Interface mutations in a minibinder against D-alanyl-D-alanine carboxypeptidase

The starting design was a 79-residue minibinder whose third and fourth helices lay against a mostly helical face of the target, D-alanyl-D-alanine carboxypeptidase. Every structure and outcome below reflects a computed view of the interface rather than a laboratory measurement.

Target sequence: MTLSEKQQQFTFNIHLLIQEAFRMGFKLTFGEVFRTLEQQKIYFNTGRSKTMDSRHLQRLAVDFNIFQNGILINDPKVIQPLGEFWMSLNTDNRWGGDWNRNHSILDETFKDPYHFESIP

Starting design: MIPEKFLREIEGLSPEHRETVLRALEAIAAAEGPSLQAYYRAVRSVSKVIGNDYRDKALAVSILSKFFDDRVREAAAAQ

This is the structural model for those sequences.
Amino acid sequence: MTLSEKQQQFTFNIHLLIQEAFRMGFKLTFGEVFRTLEQQKIYFNTGRSKTMDSRHLQRLAVDFNIFQNGILINDPKVIQPLGEFWMSLNTDNRWGGDWNRNHSILDETFKDPYHFESIP
Amino acid sequence: MIPEKFLREIEGLSPEHRETVLRALEAIAAAEGPSLQAYYRAVRSVSKVIGNDYRDKALAVSILSKFFDDRVREAAAAQ
Repeated sequence: MTLSEKQQQFTFNIHLLIQEAFRMGFKLTFGEVFRTLEQQKIYFNTGRSKTMDSRHLQRLAVDFNIFQNGILINDPKVIQPLGEFWMSLNTDNRWGGDWNRNHSILDETFKDPYHFESIP
Repeated sequence: MIPEKFLREIEGLSPEHRETVLRALEAIAAAEGPSLQAYYRAVRSVSKVIGNDYRDKALAVSILSKFFDDRVREAAAAQ
């Protein structure tokens, strides 16, 4: 698949993710979608990112602020059903609460439960 | 048991996808109560077969999610 075809597939699957989130009783606002290389350098140099290879650079990642009953949720355990749904849509999909796809949230260091991406 | 309304919705899919979605619904129904794992597996299986047929993928996921939601409501009403 071309990069643009992967981006179209990703965008379509985000539509399904949004619908599922609201069905489950979550509400969302968008966080970061596309990130420029210049912004990624700042994140890397200031320690906000551990890599220069972010899927946000490729239009293959989206962050959401996730609310339940009016409260911003920061517990990956609460978000996990949405993360599992995302990963079920495509084997290339990754959720920031379970980077190794082992269905466990055991490692809390560098978890980003608001982050949803697809690898090229 | 798959309610008639879902059988009618399956007919809106391309013929080559209907059996896959029906089998996915049956797999959700075969679980004891509303199983999230059965639901995730059903979504994965239809996604794999339907691929990038975006119209049918939207329809199929909608059918699965509505059916699973009905099972959740039925289980809550039985308590």

On binder helix 3, Tyr39 hydrogen-bonded to target Glu20, while Tyr40, Val43, Arg44 and Ser47 lined the target segment from Pro81 to Leu89. On helix 4, Tyr54, Lys57 and Ala58 gathered around target Phe12, Val61 touched target Phe85, and Asp69 formed a salt bridge with target Arg23. Each mutant was compared with the parent sequence, meaning the best design at that point. Below, residues numbered 33 to 69 are the binder's, and all others are the target's.

Y54L+V61I changed Tyr54, which rested against target Gln9 and Phe12, and Val61, which touched Phe85. Under these mutations, predicted affinity moved sharply downward. No reliable binding pose emerged, so contacts could not explain the loss, and neither mutation could be singled out.

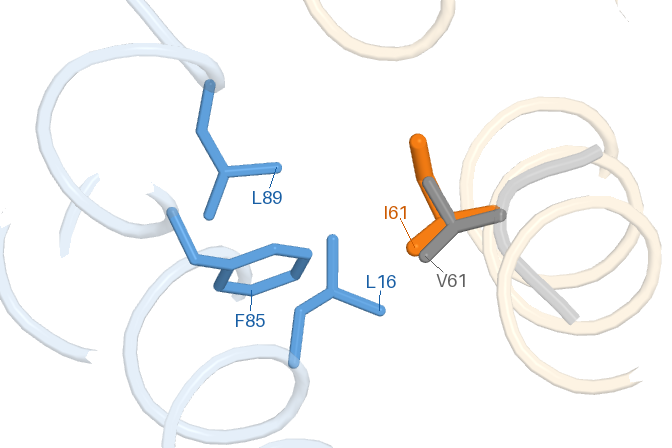
V61I is shown near target Leu16, Phe85 and Leu89, with the old side chain gray, the new one orange and target residues blue. Dashes in these pictures mark polar contacts in a single prediction; the discussion ignores those that don't recur across predictions.

K57F replaced a lysine that lay across target Phe12 and Leu16 and hydrogen-bonded to Asn13 and the Leu89 backbone. The K57F form was predicted to grip the target less tightly. Phe57 touched Phe12, Leu16 and Leu89 but made neither hydrogen bond. A rigid ring may fit this hydrophobic patch less well than a long, flexible chain.

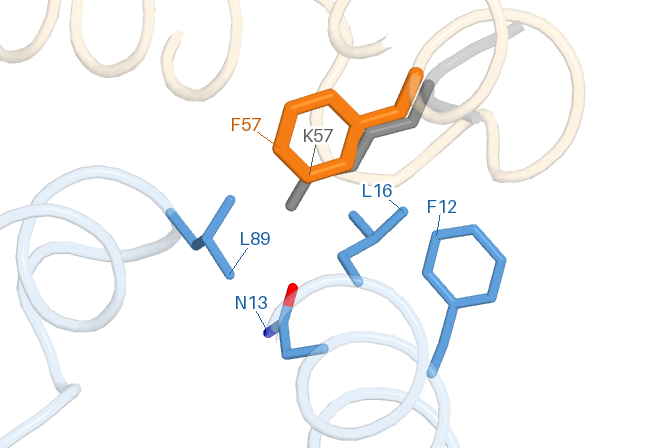
K57F is shown with target Phe12, Asn13, Leu16 and Leu89.

K57N exchanged the same lysine, with its reach to target Phe12 and Leu16, for a short amide. This variant was expected to bind far less avidly than the parent sequence. It could not be placed on the target with confidence, although asparagine plausibly lacked the length and nonpolar surface to cover the patch.

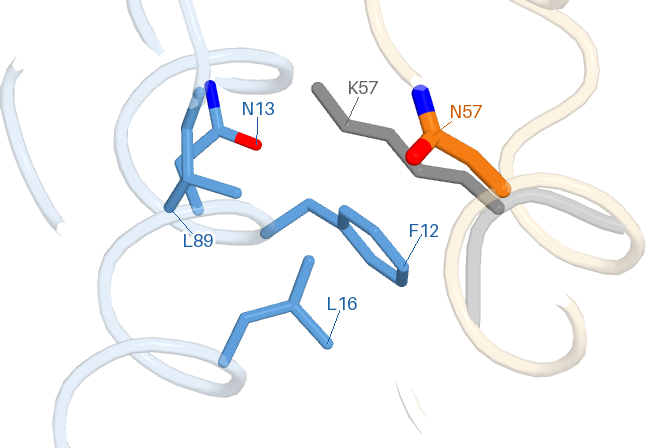
K57N is overlaid on the parent's pose beside target Phe12, Asn13, Leu16 and Leu89.

Y40Q+Y54I replaced Tyr40, which touched target Glu84 and hydrogen-bonded to the Pro81 backbone and, through its own backbone, to Ser88. It also removed the Tyr54 ring from Gln9 and Phe12. Under this pair, computed affinity fell steeply. The pose was uncertain, leaving the share of each mutation unresolved.

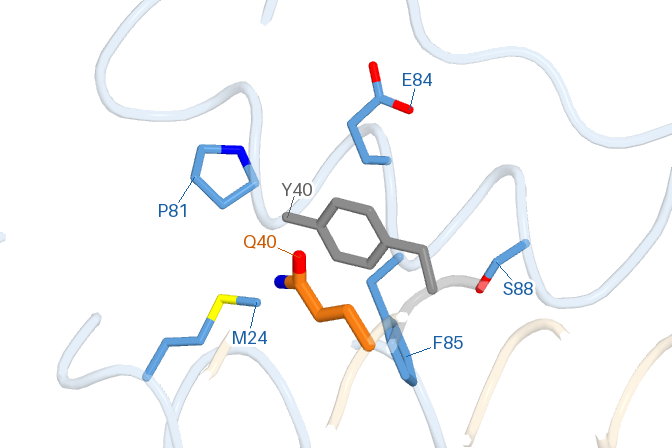
Y40Q is shown with target Met24, Pro81, Glu84, Phe85 and Ser88.

Y39R+Y54E put charges in place of Tyr39, which contacted target Glu20 and Phe85, and Tyr54, which contacted Gln9 and Phe12. This form was modelled as gripping much less tightly. Arg39 made a salt bridge with Glu20 but left Phe85, and Glu54 kept only Phe12. The new charge pair apparently could not make up for the lost aromatic packing.

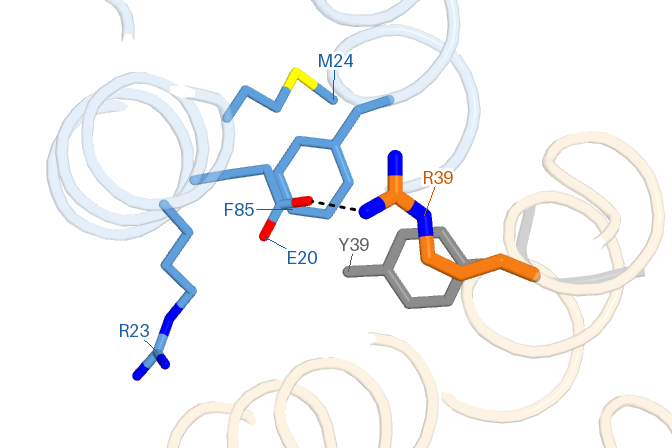
Y39R is shown with target Glu20, Arg23, Met24 and Phe85.

R44H+N52E altered Arg44, which leaned on target Ser88, and the loop residue Asn52, which hydrogen-bonded to Gln9. The variant was predicted to bind far less avidly than the parent sequence. His44 added a hydrogen bond to the Ser88 backbone, and Glu52 kept the Gln9 bond while reaching Met1, but the Tyr40 backbone lost its bond to Ser88. These modest shifts did not explain so large a decline.

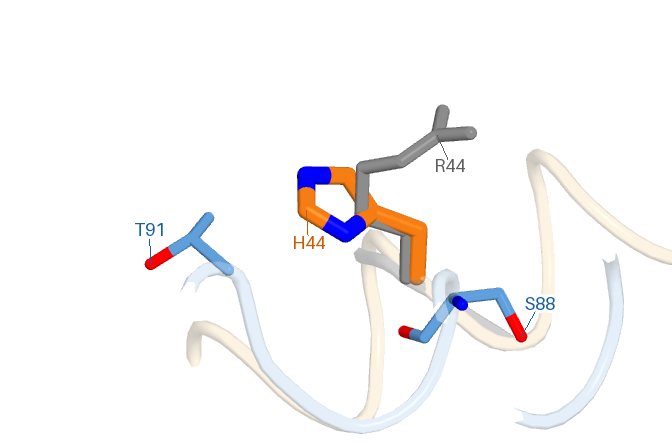
R44H is shown with target Ser88 and Thr91.

G33R changed a loop glycine that had no lasting contact with the target. Under G33R, predicted affinity hardly moved, and the mutation was not kept. Arg33 also found no steady partner, probably because it lay outside the interface.

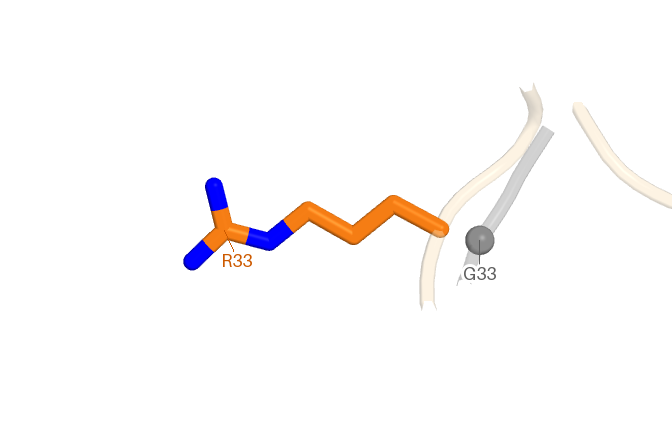
G33R is shown with no target residue near enough to be drawn.

Y54E, this time alone, removed the ring that lay against target Gln9 and Phe12. The Y54E form was computed to grip less tightly. Glu54 retained Phe12 but lost Gln9, and Tyr40 lost its bond to the Pro81 backbone. A carboxylate was probably a poor substitute for a broad aromatic face. The decline was smaller than for Y39R+Y54E, suggesting that Y39R had carried its own cost.

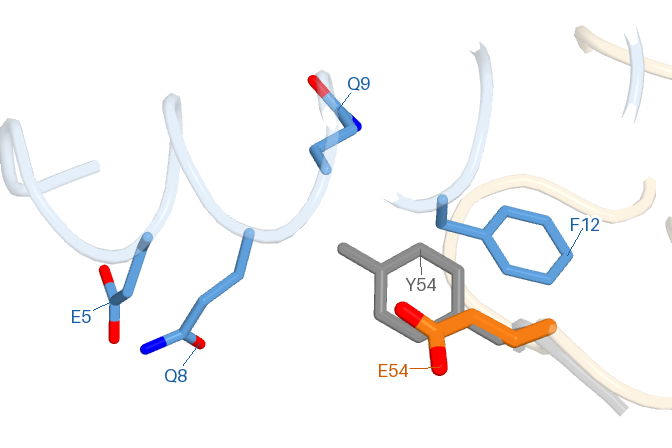
Y54E is shown with target Glu5, Gln8, Gln9 and Phe12.

S47D replaced a small helix 3 residue that sat against target Leu89. The variant was expected to bind much less avidly than the parent sequence. No dependable pose was obtained, so the cost of burying a charge beside a leucine remained only a possible explanation.

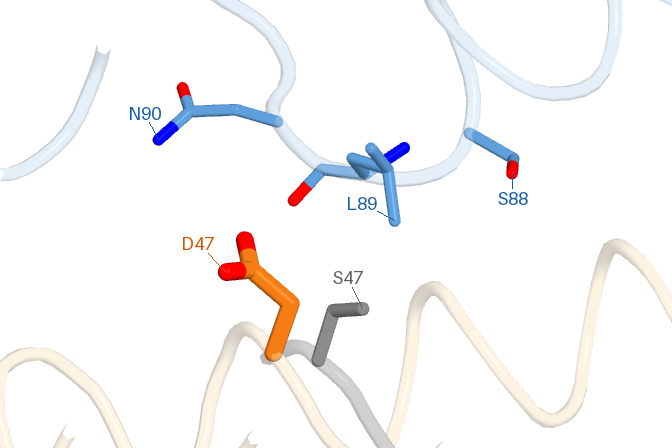
S47D is shown with target Ser88, Leu89 and Asn90.

L36R changed a helix 3 leucine that made no steady target contact. Under L36R, predicted affinity moved upward, and this mutant became the parent sequence. Arg36 only grazed target Met24 and Pro81, while Tyr40 gained contact with Phe85 and gave up its backbone bond to Ser88. The longer side chain may have extended the edge of the interface, though such light contacts explained the gain only in part.

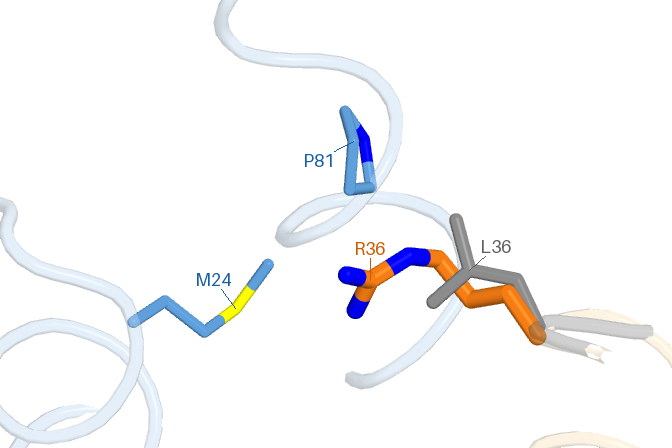
L36R is shown with target Met24 and Pro81.

Y54R placed a positive charge where the tyrosine met target Gln9 and Phe12. The Y54R form was predicted to grip far less tightly. Like glutamate before it, Arg54 touched only Phe12. Since both charges fared poorly, this site appeared to favor a neutral aromatic ring.

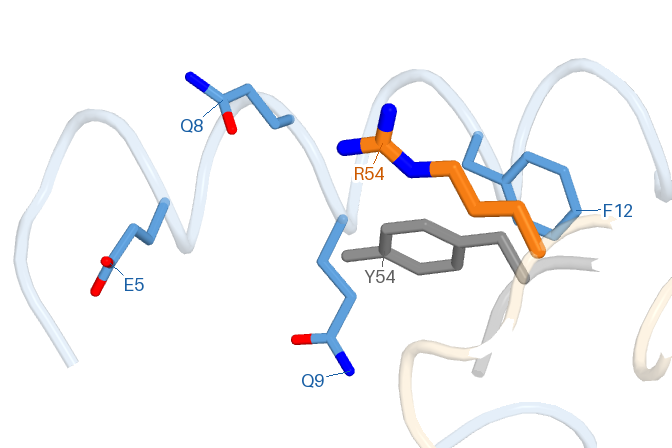
Y54R is shown with target Glu5, Gln8, Gln9 and Phe12.

K57M+A58E replaced Lys57, which covered target Phe12 and Leu16 and bonded to Asn13 and the Leu89 backbone, and Ala58, which only brushed Phe12 and Leu16. The variant was expected to bind more avidly than the parent sequence, and both mutations were carried forward. Met57 preserved the packing without the lysine's hydrogen bonds, while Glu58 lay against Phe12 and His15 and hydrogen-bonded to the latter. Ser47 gained bonds to the target backbone at Ser88 and Leu89, as did Tyr54 at Gln9. A flexible nonpolar chain beside a new polar contact plausibly suited this surface, but neither mutation was tested alone.

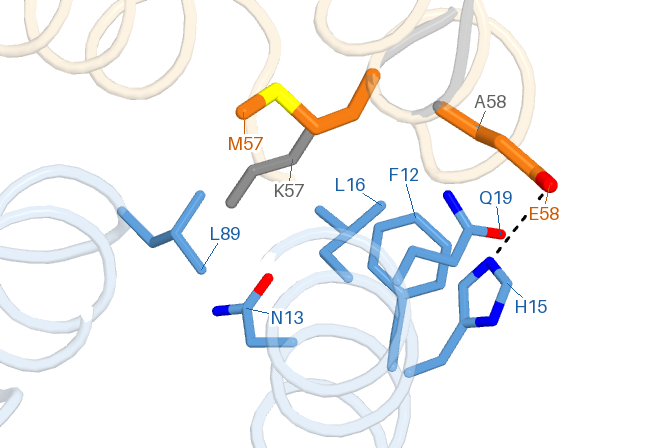
K57M+A58E is shown with target Phe12, Asn13, His15, Leu16, Gln19 and Leu89.

M57N shortened the side chain that now spanned target Phe12 and Leu16. Under M57N, modelled affinity dropped sharply. Asn57 reached only Phe12, and Ser47 lost both of its bonds to the target backbone. Together with K57N and K57F, this suggested that position 57 needed a long, pliable chain with ample nonpolar surface, which lysine and methionine both supply.

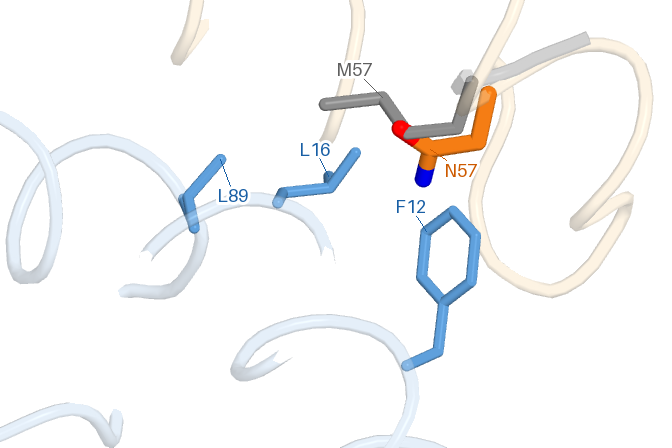
M57N is shown with target Phe12, Leu16 and Leu89.

Y39D replaced the tyrosine that hydrogen-bonded to target Glu20 and lay against both Glu20 and Phe85. The Y39D form was predicted to grip much less tightly. Asp39 lost those contacts and brought a negative charge close to Glu20. Repulsion probably compounded the loss of the ring, which even the oppositely charged arginine had not seemed to replace.

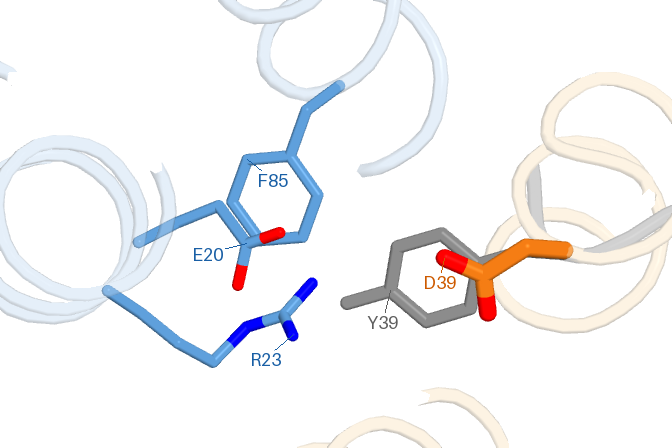
Y39D is shown with target Glu20, Arg23 and Phe85.

Y40L changed a tyrosine that by now touched target Pro81, Glu84 and Phe85 and hydrogen-bonded to the Pro81 backbone. The variant was computed to bind more avidly than the parent sequence and took its place. Leu40 kept Glu84 and Phe85, while Arg36 took over the bond to the Pro81 backbone, settled against Met24 and formed a salt bridge with Glu20. Val43 and Ser47 lost contacts with Ser88. The smaller leucine may have made room for Arg36, so its benefit could depend on the earlier L36R.

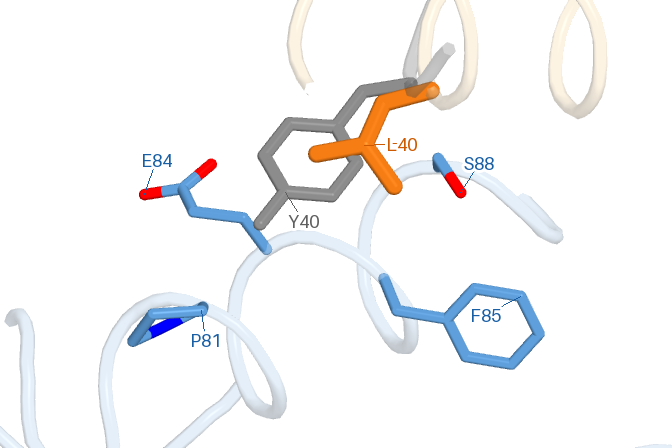
Y40L is shown with target Pro81, Glu84, Phe85 and Ser88.

N52Q lengthened the loop residue that hydrogen-bonded to target Gln9. Under N52Q, predicted affinity stayed about level, and the parent sequence was retained. Gln52 touched Met1 instead, and Tyr54 lost its bond to the Gln9 backbone. Either these bonds contributed little or the new contact offset them.

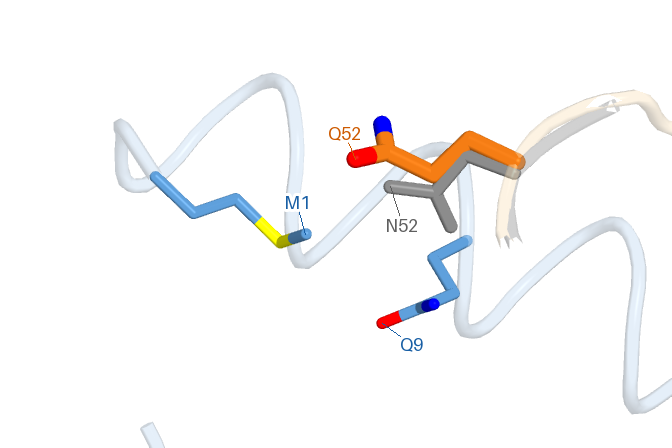
N52Q is shown with target Met1 and Gln9.

S65A removed the hydroxyl from a helix 4 serine that rested against target Arg23. The S65A form was modelled as gripping about as tightly and was not adopted. Ala65 kept the same contact, implying that the hydroxyl added little.

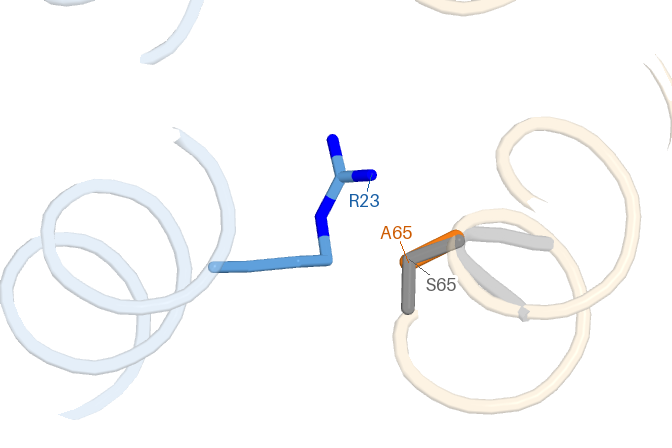
S65A is shown with target Arg23.

R44K exchanged the arginine against target Ser88 for another long, basic residue. The variant was expected to bind about as well as the parent sequence, which remained unchanged. Lys44 still lay on Ser88, so the guanidinium group appeared dispensable.

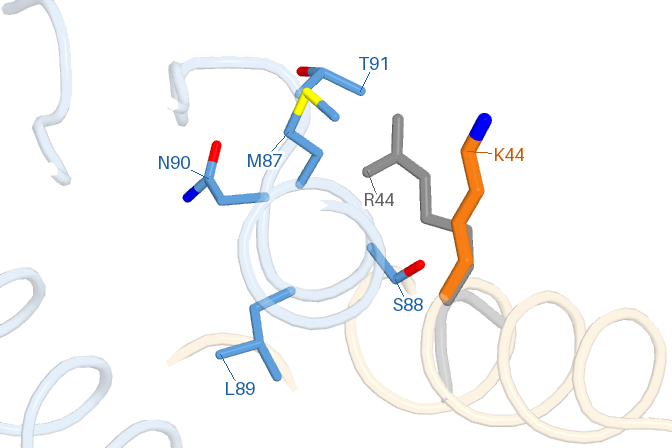
R44K is shown with target Met87, Ser88, Leu89, Asn90 and Thr91.

The best design overall carried L36R+Y40L+K57M+A58E. Its interface was modelled with confidence, and its predicted binding was far better than that of the starting design.

Final design: MIPEKFLREIEGLSPEHRETVLRALEAIAAAEGPSRQAYLRAVRSVSKVIGNDYRDMELAVSILSKFFDDRVREAAAAQ

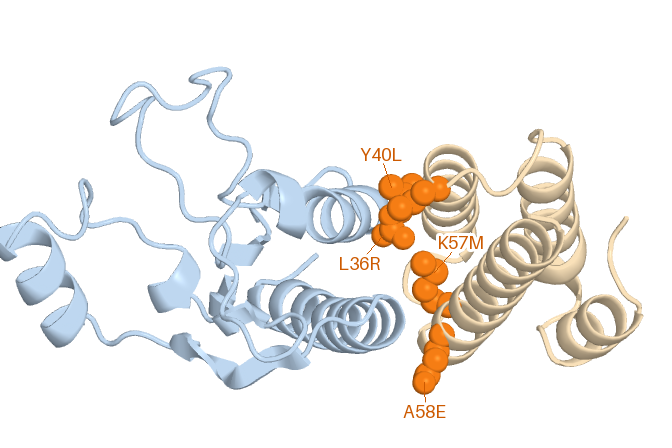
The final complex is shown with the target pale blue, the binder pale orange and the side chains that differ from the start as orange spheres.

Taken together, the predictions favored a binder that covered target Phe12 and Phe85 with aromatic or aliphatic side chains and placed polar partners around them. Near Phe12, this meant tyrosine at binder position 54 and a long, flexible chain at 57, best seen as methionine combined with a Glu58 that reached target His15. Near Phe85, it meant Tyr39 bonded to target Glu20, with leucine at 40 and an Arg36 that could also reach Glu20. Val43 and Val61 added packing on Phe85 and Asp69 paired with target Arg23, although none was varied alone. Conservative changes at binder positions 44, 52 and 65 were tolerated. The predictions disfavored charged replacements for Tyr39 or Tyr54, a short amide or rigid ring at 57, aspartate in place of the small Ser47 beside target Leu89, and the combination of His44 with Glu52.